Q: The target is the hypervirulence associated protein TUDOR domain-containing protein from Talaromyces marneffei: MPQYKVNDSVRYKPVGGPQSHTSETVGVIKEVLTSPGNLTGRQVQASAENPRYEIENSHTHKRTAIKESNIIEHC

The starting binder is an antibody Fv: VH: QVQLVESGAEVKKPGSSVKVSCKASGGTFSRLIISWVRQAPGRGLEWMGRFNIIWDRANYAQNFPGRVTITADKSTSTVYMELRSLTSDDTAVYYCARNIRSVYFDVWGQGTMVTVSS VL: AIRMTQSPSTLSASVGDRVTITCRASQTVTDYLAWYQQKPGKAPKLLIYDVTELQSGVPSRFSGSGSGTEFTLTISSLQPDDFATYYCQQGFSSRPITFGQGTRLEIK

Predicted starting complex, target first:
């Protein structure tokens, strides 16, 4: 089961792992994939156990494909 | 399926601290979010905070300022909750619970009774 | 903090009755609302999440409805196993996550 839904506001890291020093940011979930498909014009892997999220960054308005493990919390 | 087993009942004096453990089995510990929820006798449920194992990060209820610490030990698949500066108002059953949708609780420990008396 | 208020506080009913428990939030919680059942000496059991979604293994006589600030748990035909205390819970705000005060459903 995905932990997050379309239209959730979330804090996430767009790059790097949880223990990296890369920046956290906020965005809104626009799409959730639980099977392989297209996000942001790119083919991505996804499953119910490892969903992929299209997140629109609230500051830049750019959309990126984000792993569930890169999403920190609802905000 | 995930199972949560808590440590045994505790009797504590006012001013002391208690540390309750919550051992997880039957799932992927490294992906869990574990909350602590307490219930005073005959009373309702009170969320205390949570620990996100992926992010190694705790979030605490604002109504326990500075009194609660939640930690995890990946090597033993165990989450701990420490409550400090105990008073008789802290007498309660303490539950650990797995979060789903990060905000709901679908698997619960059996509860740990903590009694604070002089 | 978002206050969750349940009504009634206590409800007496007979096997076979349709029962309704209401939960009101002090501000919108959108669709982040769950219902739990608790029996004496036991941990709470999740019944419904996201307002209407039935948890696995929960009988279909349980249903949820509502949105925003007002939510309802309905038991369509009360069974002996259903005598318990029921709690609603909002998950919209973690500052903190909050529960209703509970509704005790007892045998008439």
């Amino acid at each position: 089961m995905p932990q997050y839904k379309v239209n959730d506001s979330v804090r996430y890291k767009p790059v790097g792992g949880p223990q990296s020093h890369t920046s956290e940011t906020v965005g809104v979930i626009k799409e959730v994939l639980t099977s392989p498909g297209n996000l942001t014009g790119r083919q991505v892997q996804a499953s119910a156990e490892n969903p992929r999220y299209e997140i629109e960054n609230s500051h830049t308005h750019k959309r990126t494909a984000i792993k569930e493990s890169n999403i920190i919390e609802h905000c | 399926q995930v199972q949560l087993v808590e440590s045994g009942a505790e009797v504590k004096k006012p001013g002391s601290s208690v540390k309750v453990s919550c051992k997880a089995s039957g799932g992927t510990f490294s992906r869990l979010i574990i909350s602590w929820v307490r219930q005073a006798p005959g009373r309702g449920l009170e969320w205390m905070g949570r620990f996100n194992i992926i992010w190694d990060r705790a979030n605490y209820a604002q109504n326990f300022p500075g009194r609660v610490t939640i930690t995890a030990d990946k090597s033993t698949s165990t989450v701990y909750m420490e409550l400090r500066s105990l008073t008789s108002d802290d007498t309660a059953v303490y539950y650990c619970a797995r979060n789903i949708r990060s905000v709901y609780f679908d698997v619960w420990g059996q509860g740990t009774m903590v009694t604070v008396s002089s | 903090a978002i206050r969750m208020t349940q009504s009634p506080s206590t409800l007496s009913a007979s096997v076979g009755d349709r029962v309704t428990i209401t939960c009101r939030a002090s501000q919108t919680v959108t669709d982040y609302l769950a219902w739990y059942q608790q029996k004496p000496g036991k941990a709470p059991k999740l019944l419904i999440y996201d307002v209407t979604e039935l948890q696995s293994g929960v009988p279909s006589r349980f249903s949820g409805s509502g949105s925003g600030t007002e939510f309802t748990l309905t038991i369509s035909s009360l069974q002996p196993d259903d005598f318990a205390t029921y709690y609603c819970q909002q998950g919209f705000s973690s500052r903190p996550i909050t529960f209703g005060q509970g509704t005790r459903l007892e045998i008439k």

Where do they meet?

A: The heavy chain (H:) reaches the target's N-terminus through CDR-H3, Pro18 and Asn70 to Ile72 through CDR-H2, and Glu49 and Asn50 through CDR-H1. The light chain (L:) meets Met1, Lys5, Asp8 and His74. Target residues carry no prefix, and numbering is sequential along each chain. All structures and outcomes here are computed, and none has been measured experimentally.

Q: What does L:D50M do?

A: It underperforms the starting design in silico. In CDR-L2, L:Asp50 forms a salt bridge with Lys5, whereas neutral methionine can only rest against it. CDR-H3 also loses backbone hydrogen bonds to Gln3. The starting design remains the current lead, the base for each mutant until one outperforms it.

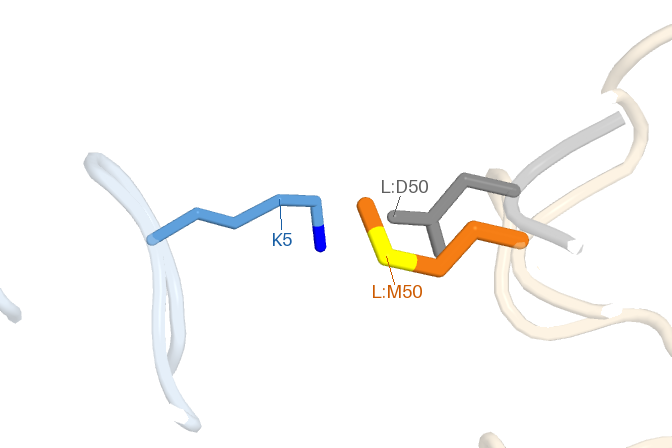
L:D50M beside target Lys5, with the old side chain gray, the new one orange and the target blue. The close-ups each come from a single predicted structure, whose polar contacts are dashed; the text goes by what most predictions agree on, which may be fewer bonds.

Q: And H:R101G, in CDR-H3?

A: This mutant underperforms badly. H:Arg101 lies against Met1 and Lys5 and hydrogen-bonds to the Pro2 backbone, while its own backbone bonds to Gln3 and His74. Glycine removes the side chain and probably loosens the loop, and the complex can no longer be modelled with confidence.

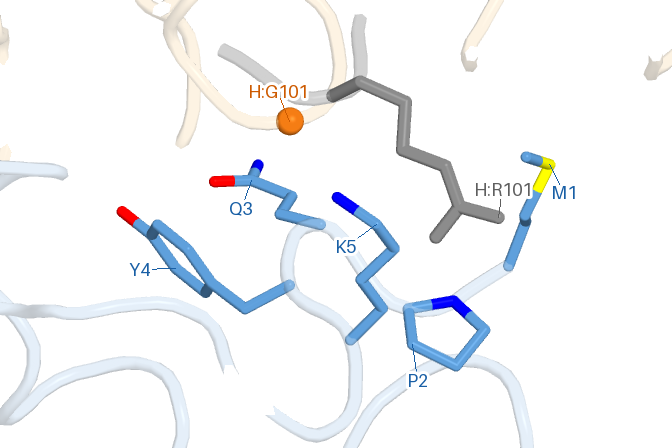
H:R101G with target residues Met1 to Lys5.

Q: How does H:N52G fare?

A: It underperforms. H:Asn52 in CDR-H2 only grazes Ile72, but with glycine there, nearby H:Trp55 loses its packing against Lys13, Pro18 and Asn70. The asparagine may hold the loop in a shape that presents the tryptophan.

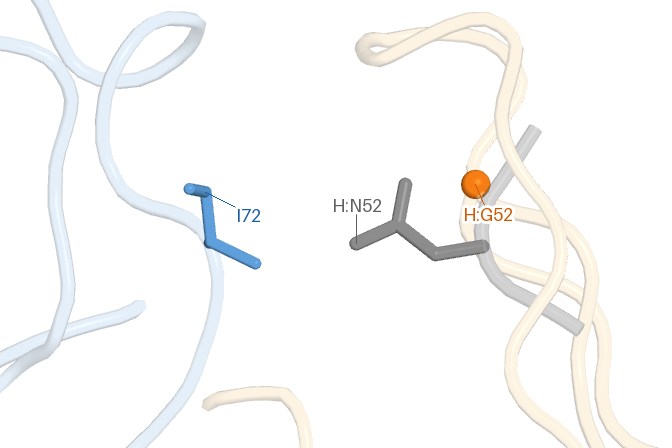
H:N52G near target Ile72.

Q: What about L:Y32I, in CDR-L1?

A: The current lead outperforms it. L:Tyr32 fits against Lys5, Asp8 and His74 and hydrogen-bonds to Asp8. Isoleucine, shorter and without a hydroxyl, keeps none of this, and the bridge from L:Asp50 to Lys5 goes too.

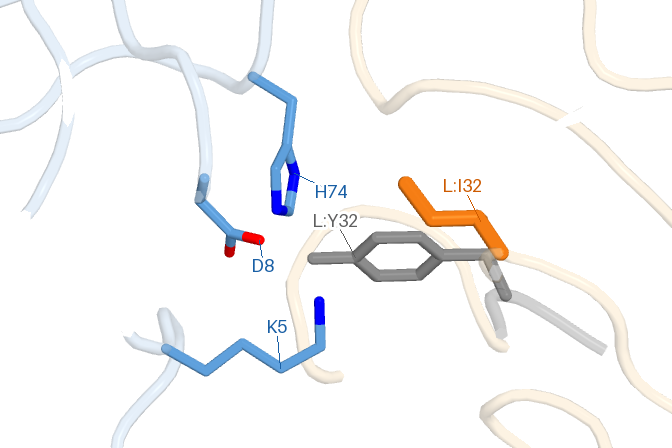
L:Y32I with target Lys5, Asp8 and His74.

Q: What happens with the framework change L:Y49S?

A: It underperforms in silico. The ring of L:Tyr49 gives Met1 a broad surface to lean on, and serine appears too small to reach it.

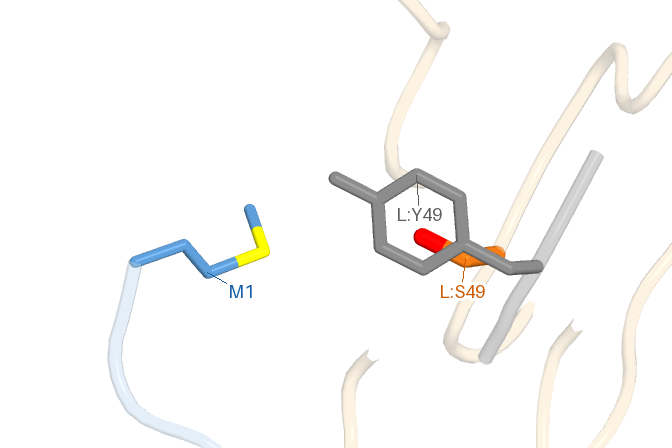
L:Y49S near target Met1.

Q: And L:V29I?

A: This mutant outperforms the starting design and becomes the current lead. Neither side chain at this CDR-L1 position makes lasting contact with the target. Elsewhere, H:Arg50 gains a salt bridge to Glu73, H:Arg101 bonds to the Tyr4 backbone, and H:Ser102 trades its His74 hydrogen bond for packing against Tyr4. The effect seems indirect, and the contacts don't reveal how it arises.

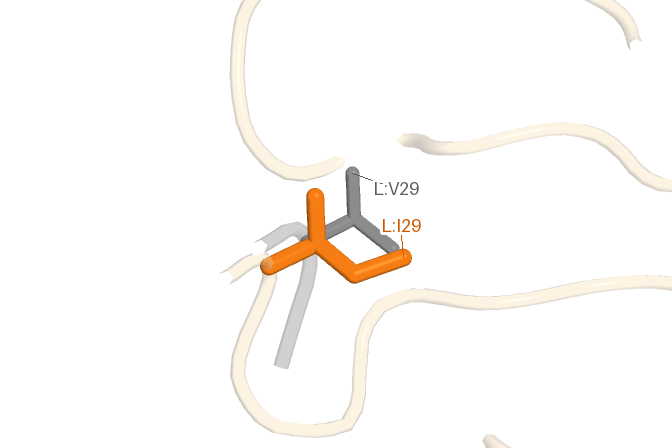
L:V29I, with no target residue close enough to draw.

Q: What comes of H:N99D, in CDR-H3?

A: It underperforms by a wide margin. The asparagine brushes Gln3, while aspartate has no stable target partner. H:Arg101 gives up its bond to Pro2, engages Gln3 differently and pairs with Asp8, and H:Arg50 loses Glu73. A new negative charge may be rearranging the loop.

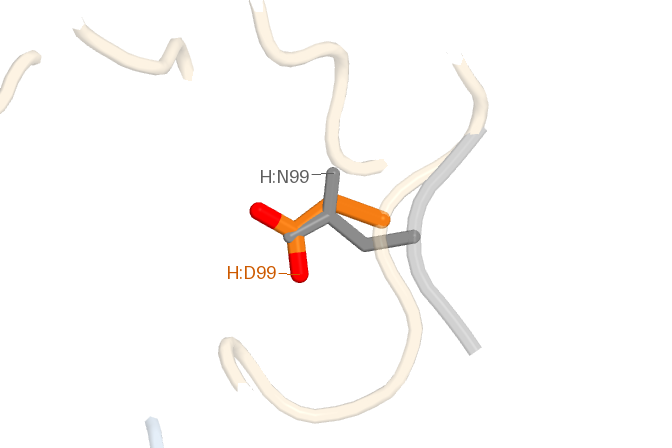
H:N99D, with the old binder laid onto the new pose and no target residue close enough to draw.

Q: How about L:Y49K?

A: It underperforms heavily. The Met1 contact disappears, as do the CDR-H3 hydrogen bonds from H:Arg101 to Tyr4 and from H:Ser102 to Gln3. A flexible, charged lysine seems a poor substitute for a flat ring beside methionine.

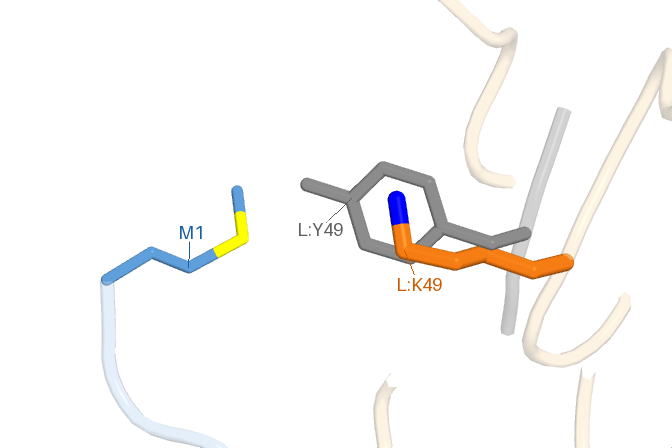
L:Y49K near target Met1.

Q: What does H:I54L do in CDR-H2?

A: It outperforms the current lead and is carried forward with L:V29I. Leucine touches Pro18 and Ser69 just as isoleucine does, while neighbouring H:Trp55 gains packing with Gly17 and loses it with Ile71. Moving the side chain's branch point may let the pair settle more comfortably around Pro18.

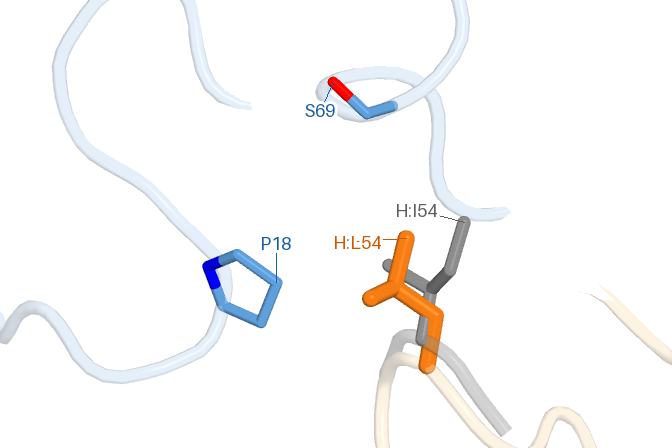
H:I54L with target Pro18 and Ser69.

Q: And L:Y49F?

A: It ties with the current lead, so tyrosine stays. Phenylalanine preserves the Met1 contact. Taken with serine and lysine, this suggests that the ring matters and the hydroxyl is dispensable.

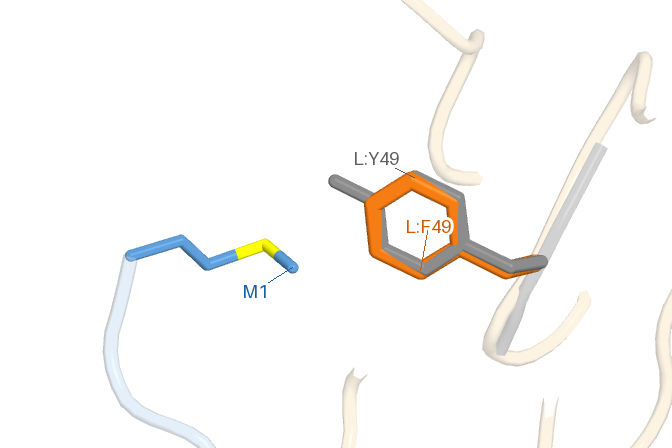
L:Y49F beside target Met1.

Q: What about H:R57K, L:Y32D and L:G91V together?

A: The combination greatly underperforms. In CDR-H2, H:Arg57 bridges to Glu24 and lies against Ile72; lysine pairs with Glu73 instead, close to positively charged Arg11. L:Asp32 replaces the tyrosine's packing and hydrogen bonds with a salt bridge to Lys5, while L:Asp31 and L:Asp50 lose theirs. In CDR-L3, L:Val91 drops glycine's faint contact with His74. This mutant cannot show which change costs most.

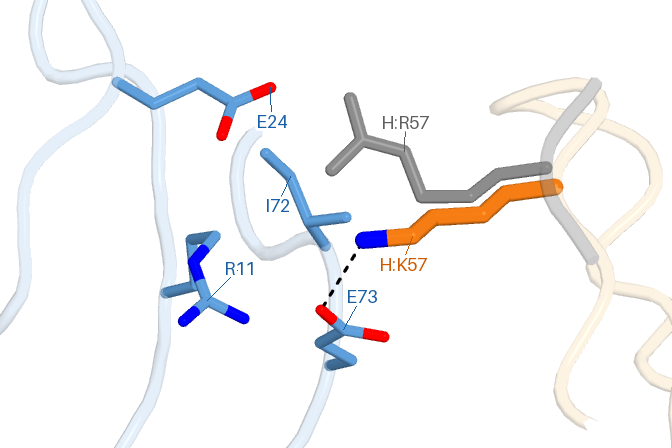
H:R57K with target Arg11, Glu24, Ile72 and Glu73.

Q: How does H:I100D fare?

A: It comes out about level in silico and is not kept. Either side chain at this CDR-H3 position only skims Gln3. H:Arg101 gains packing with Gln3 and H:Ser102 bonds to the His74 backbone, while bonds to the backbones of Pro2, Glu49 and Ile71 are lost. These shifts may roughly cancel.

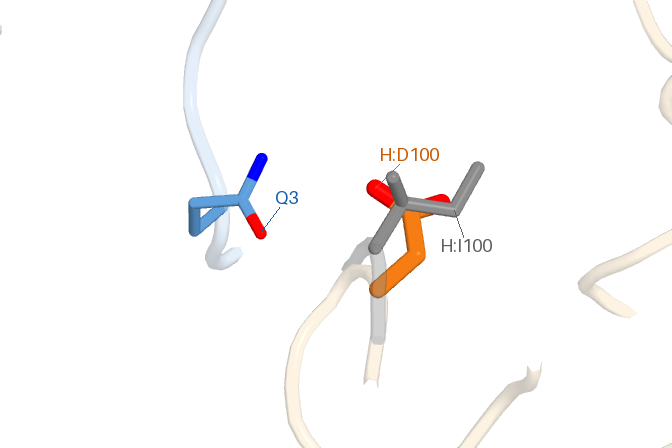
H:I100D near target Gln3.

Q: And L:Y32D alone?

A: It underperforms severely. Tyrosine hydrogen-bonds to Asp8 and His74 in the current lead. Aspartate reaches Lys5 but puts a negative charge beside Asp8; the pose shifts, and L:Asp31 loses its own bridge to Lys5. Repulsion and the missing ring probably outweigh the new pairing.

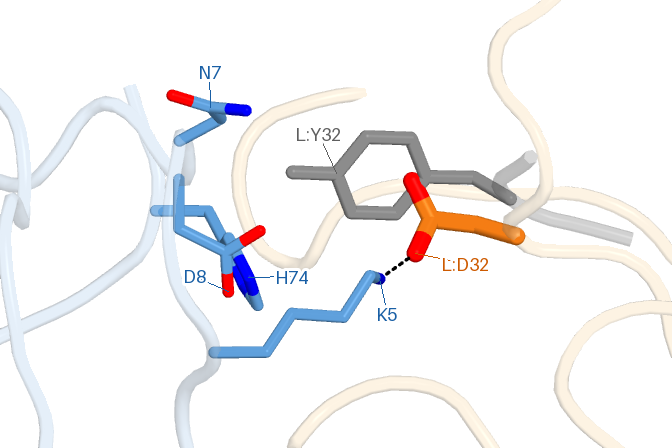
L:Y32D with target Lys5, Asn7, Asp8 and His74.

Q: What happens with H:W55D?

A: The current lead far outperforms it. The CDR-H2 tryptophan spreads across Lys13, Gly17, Pro18, Asn70 and Ile72 and bonds to the Ile71 backbone. Aspartate makes only glancing contact with Pro18, Gln19, Ser69 and Ile71, and seems too small and polar to cover this patch. H:Leu54 also loses Pro18, and H:Asn52 its bond to the Ile72 backbone.

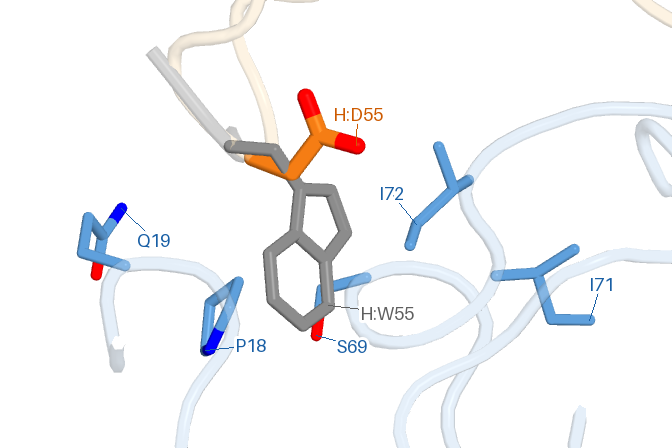
H:W55D with target Pro18, Gln19, Ser69, Ile71 and Ile72, the old binder laid onto the new pose.

Q: And H:R101E?

A: That mutant underperforms by a long way. Arginine's hydrogen bonds to the Pro2 and Tyr4 backbones vanish, leaving glutamate against Met1 alone. Nearby Lys5 might seem to invite an acid, but no salt bridge forms. A likely problem is that glutamate's side chain cannot donate hydrogen bonds to backbone carbonyls.

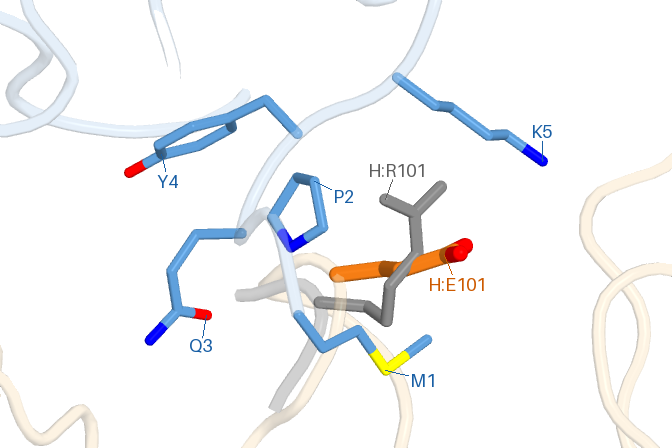
H:R101E with target residues Met1 to Lys5.

Q: What does L:Y32L do?

A: It strongly underperforms in silico. Leucine still touches His74 but loses Lys5 and Asp8, and the bridge from L:Asp50 to Lys5 breaks. As with isoleucine, hydrophobic bulk apparently cannot replace a ring tipped with a hydroxyl.

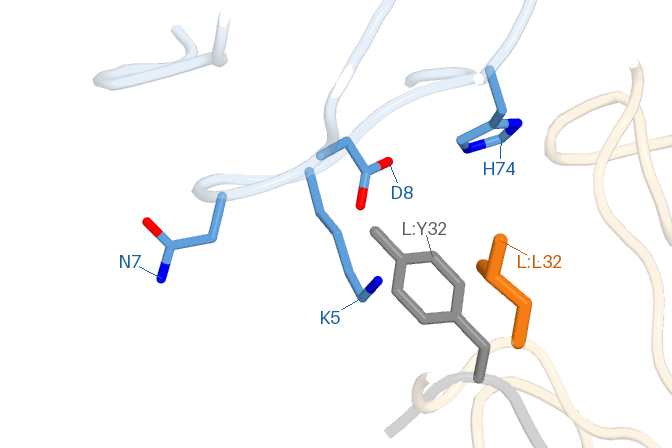
L:Y32L with target Lys5, Asn7, Asp8 and His74.

Q: How about H:V103Q, L:Q55L and L:S93G together?

A: This mutant outperforms the current lead and takes its place. H:Gln103 in CDR-H3 sits against His74, as valine does. Position L:55 in CDR-L2 has no consistent target contact before or after, and L:Gly93 in CDR-L3 now lightly touches His74 and Cys75. H:Trp55 also regains packing with Ile71. These small differences don't clearly explain the gain, and no single change can be credited.

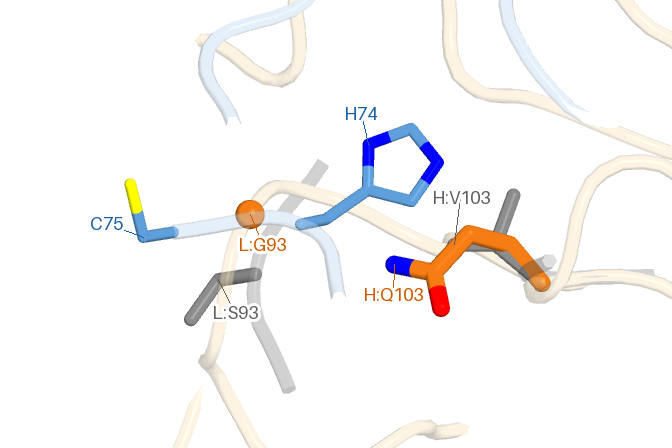
H:V103Q and L:S93G with target His74 and Cys75.

Q: And H:R101H?

A: It underperforms. Histidine retains the Met1, Pro2 and His74 contacts and adds a backbone bond to Gln3, but lacks the bond to Tyr4. H:Arg57 also loses a salt bridge with Glu73, and L:Tyr49 loses Met1. Considering glycine and glutamate too, this position seems to suit a long hydrogen-bond donor, a role histidine only partly fills.

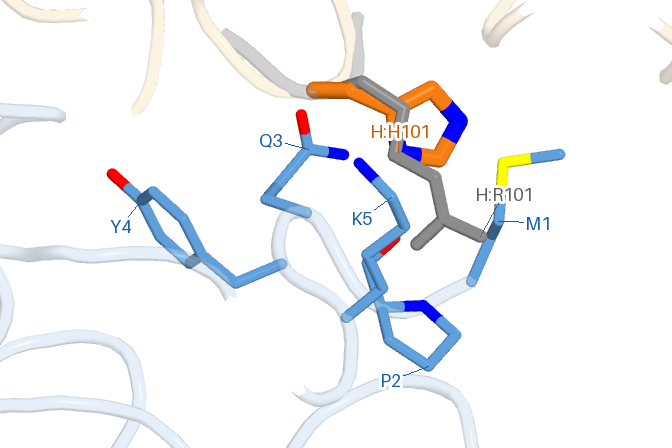
H:R101H with target residues Met1 to Lys5.

Q: Which design is best overall?

A: The one carrying H:I54L, H:V103Q, L:V29I, L:Q55L and L:S93G. It far outperforms the start in silico, and its interface is predicted with confidence. Its sequence is: VH: QVQLVESGAEVKKPGSSVKVSCKASGGTFSRLIISWVRQAPGRGLEWMGRFNILWDRANYAQNFPGRVTITADKSTSTVYMELRSLTSDDTAVYYCARNIRSQYFDVWGQGTMVTVSS VL: AIRMTQSPSTLSASVGDRVTITCRASQTITDYLAWYQQKPGKAPKLLIYDVTELLSGVPSRFSGSGSGTEFTLTISSLQPDDFATYYCQQGFGSRPITFGQGTRLEIK

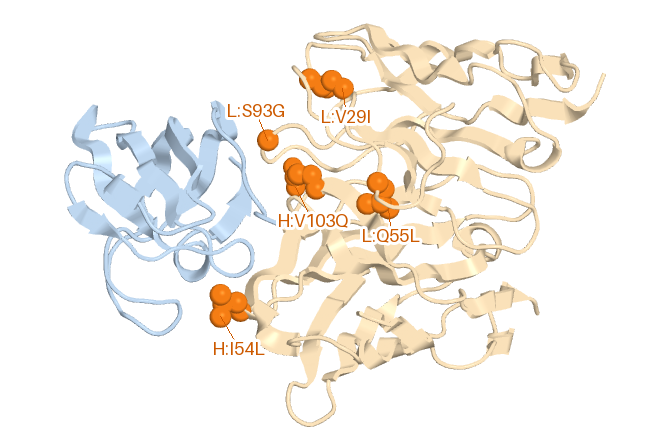
The final complex, with the target pale blue, the binder pale orange and side chains that differ from the start as orange spheres.

Q: So what does this target want from a binder?

A: At the target's N-terminus, the predictions favor arginine at H:101, bonding to the Pro2 and Tyr4 backbones, and an aromatic ring at L:49 against Met1. Beside these they favor tyrosine at L:32 for Asp8, with aspartates at L:31 and L:50 pairing with Lys5. The patch around Pro18 and Ile72 suits tryptophan at H:55, supported by leucine at H:54 and asparagine at H:52, while H:Arg57 reaches Glu24 and Glu73.

They disfavor acids at H:55, H:99, H:101 and L:32, glycine at H:52 or H:101, and losing the rings at L:32 and L:49. The predicted gains come from changes around these anchors that leave the anchors themselves intact.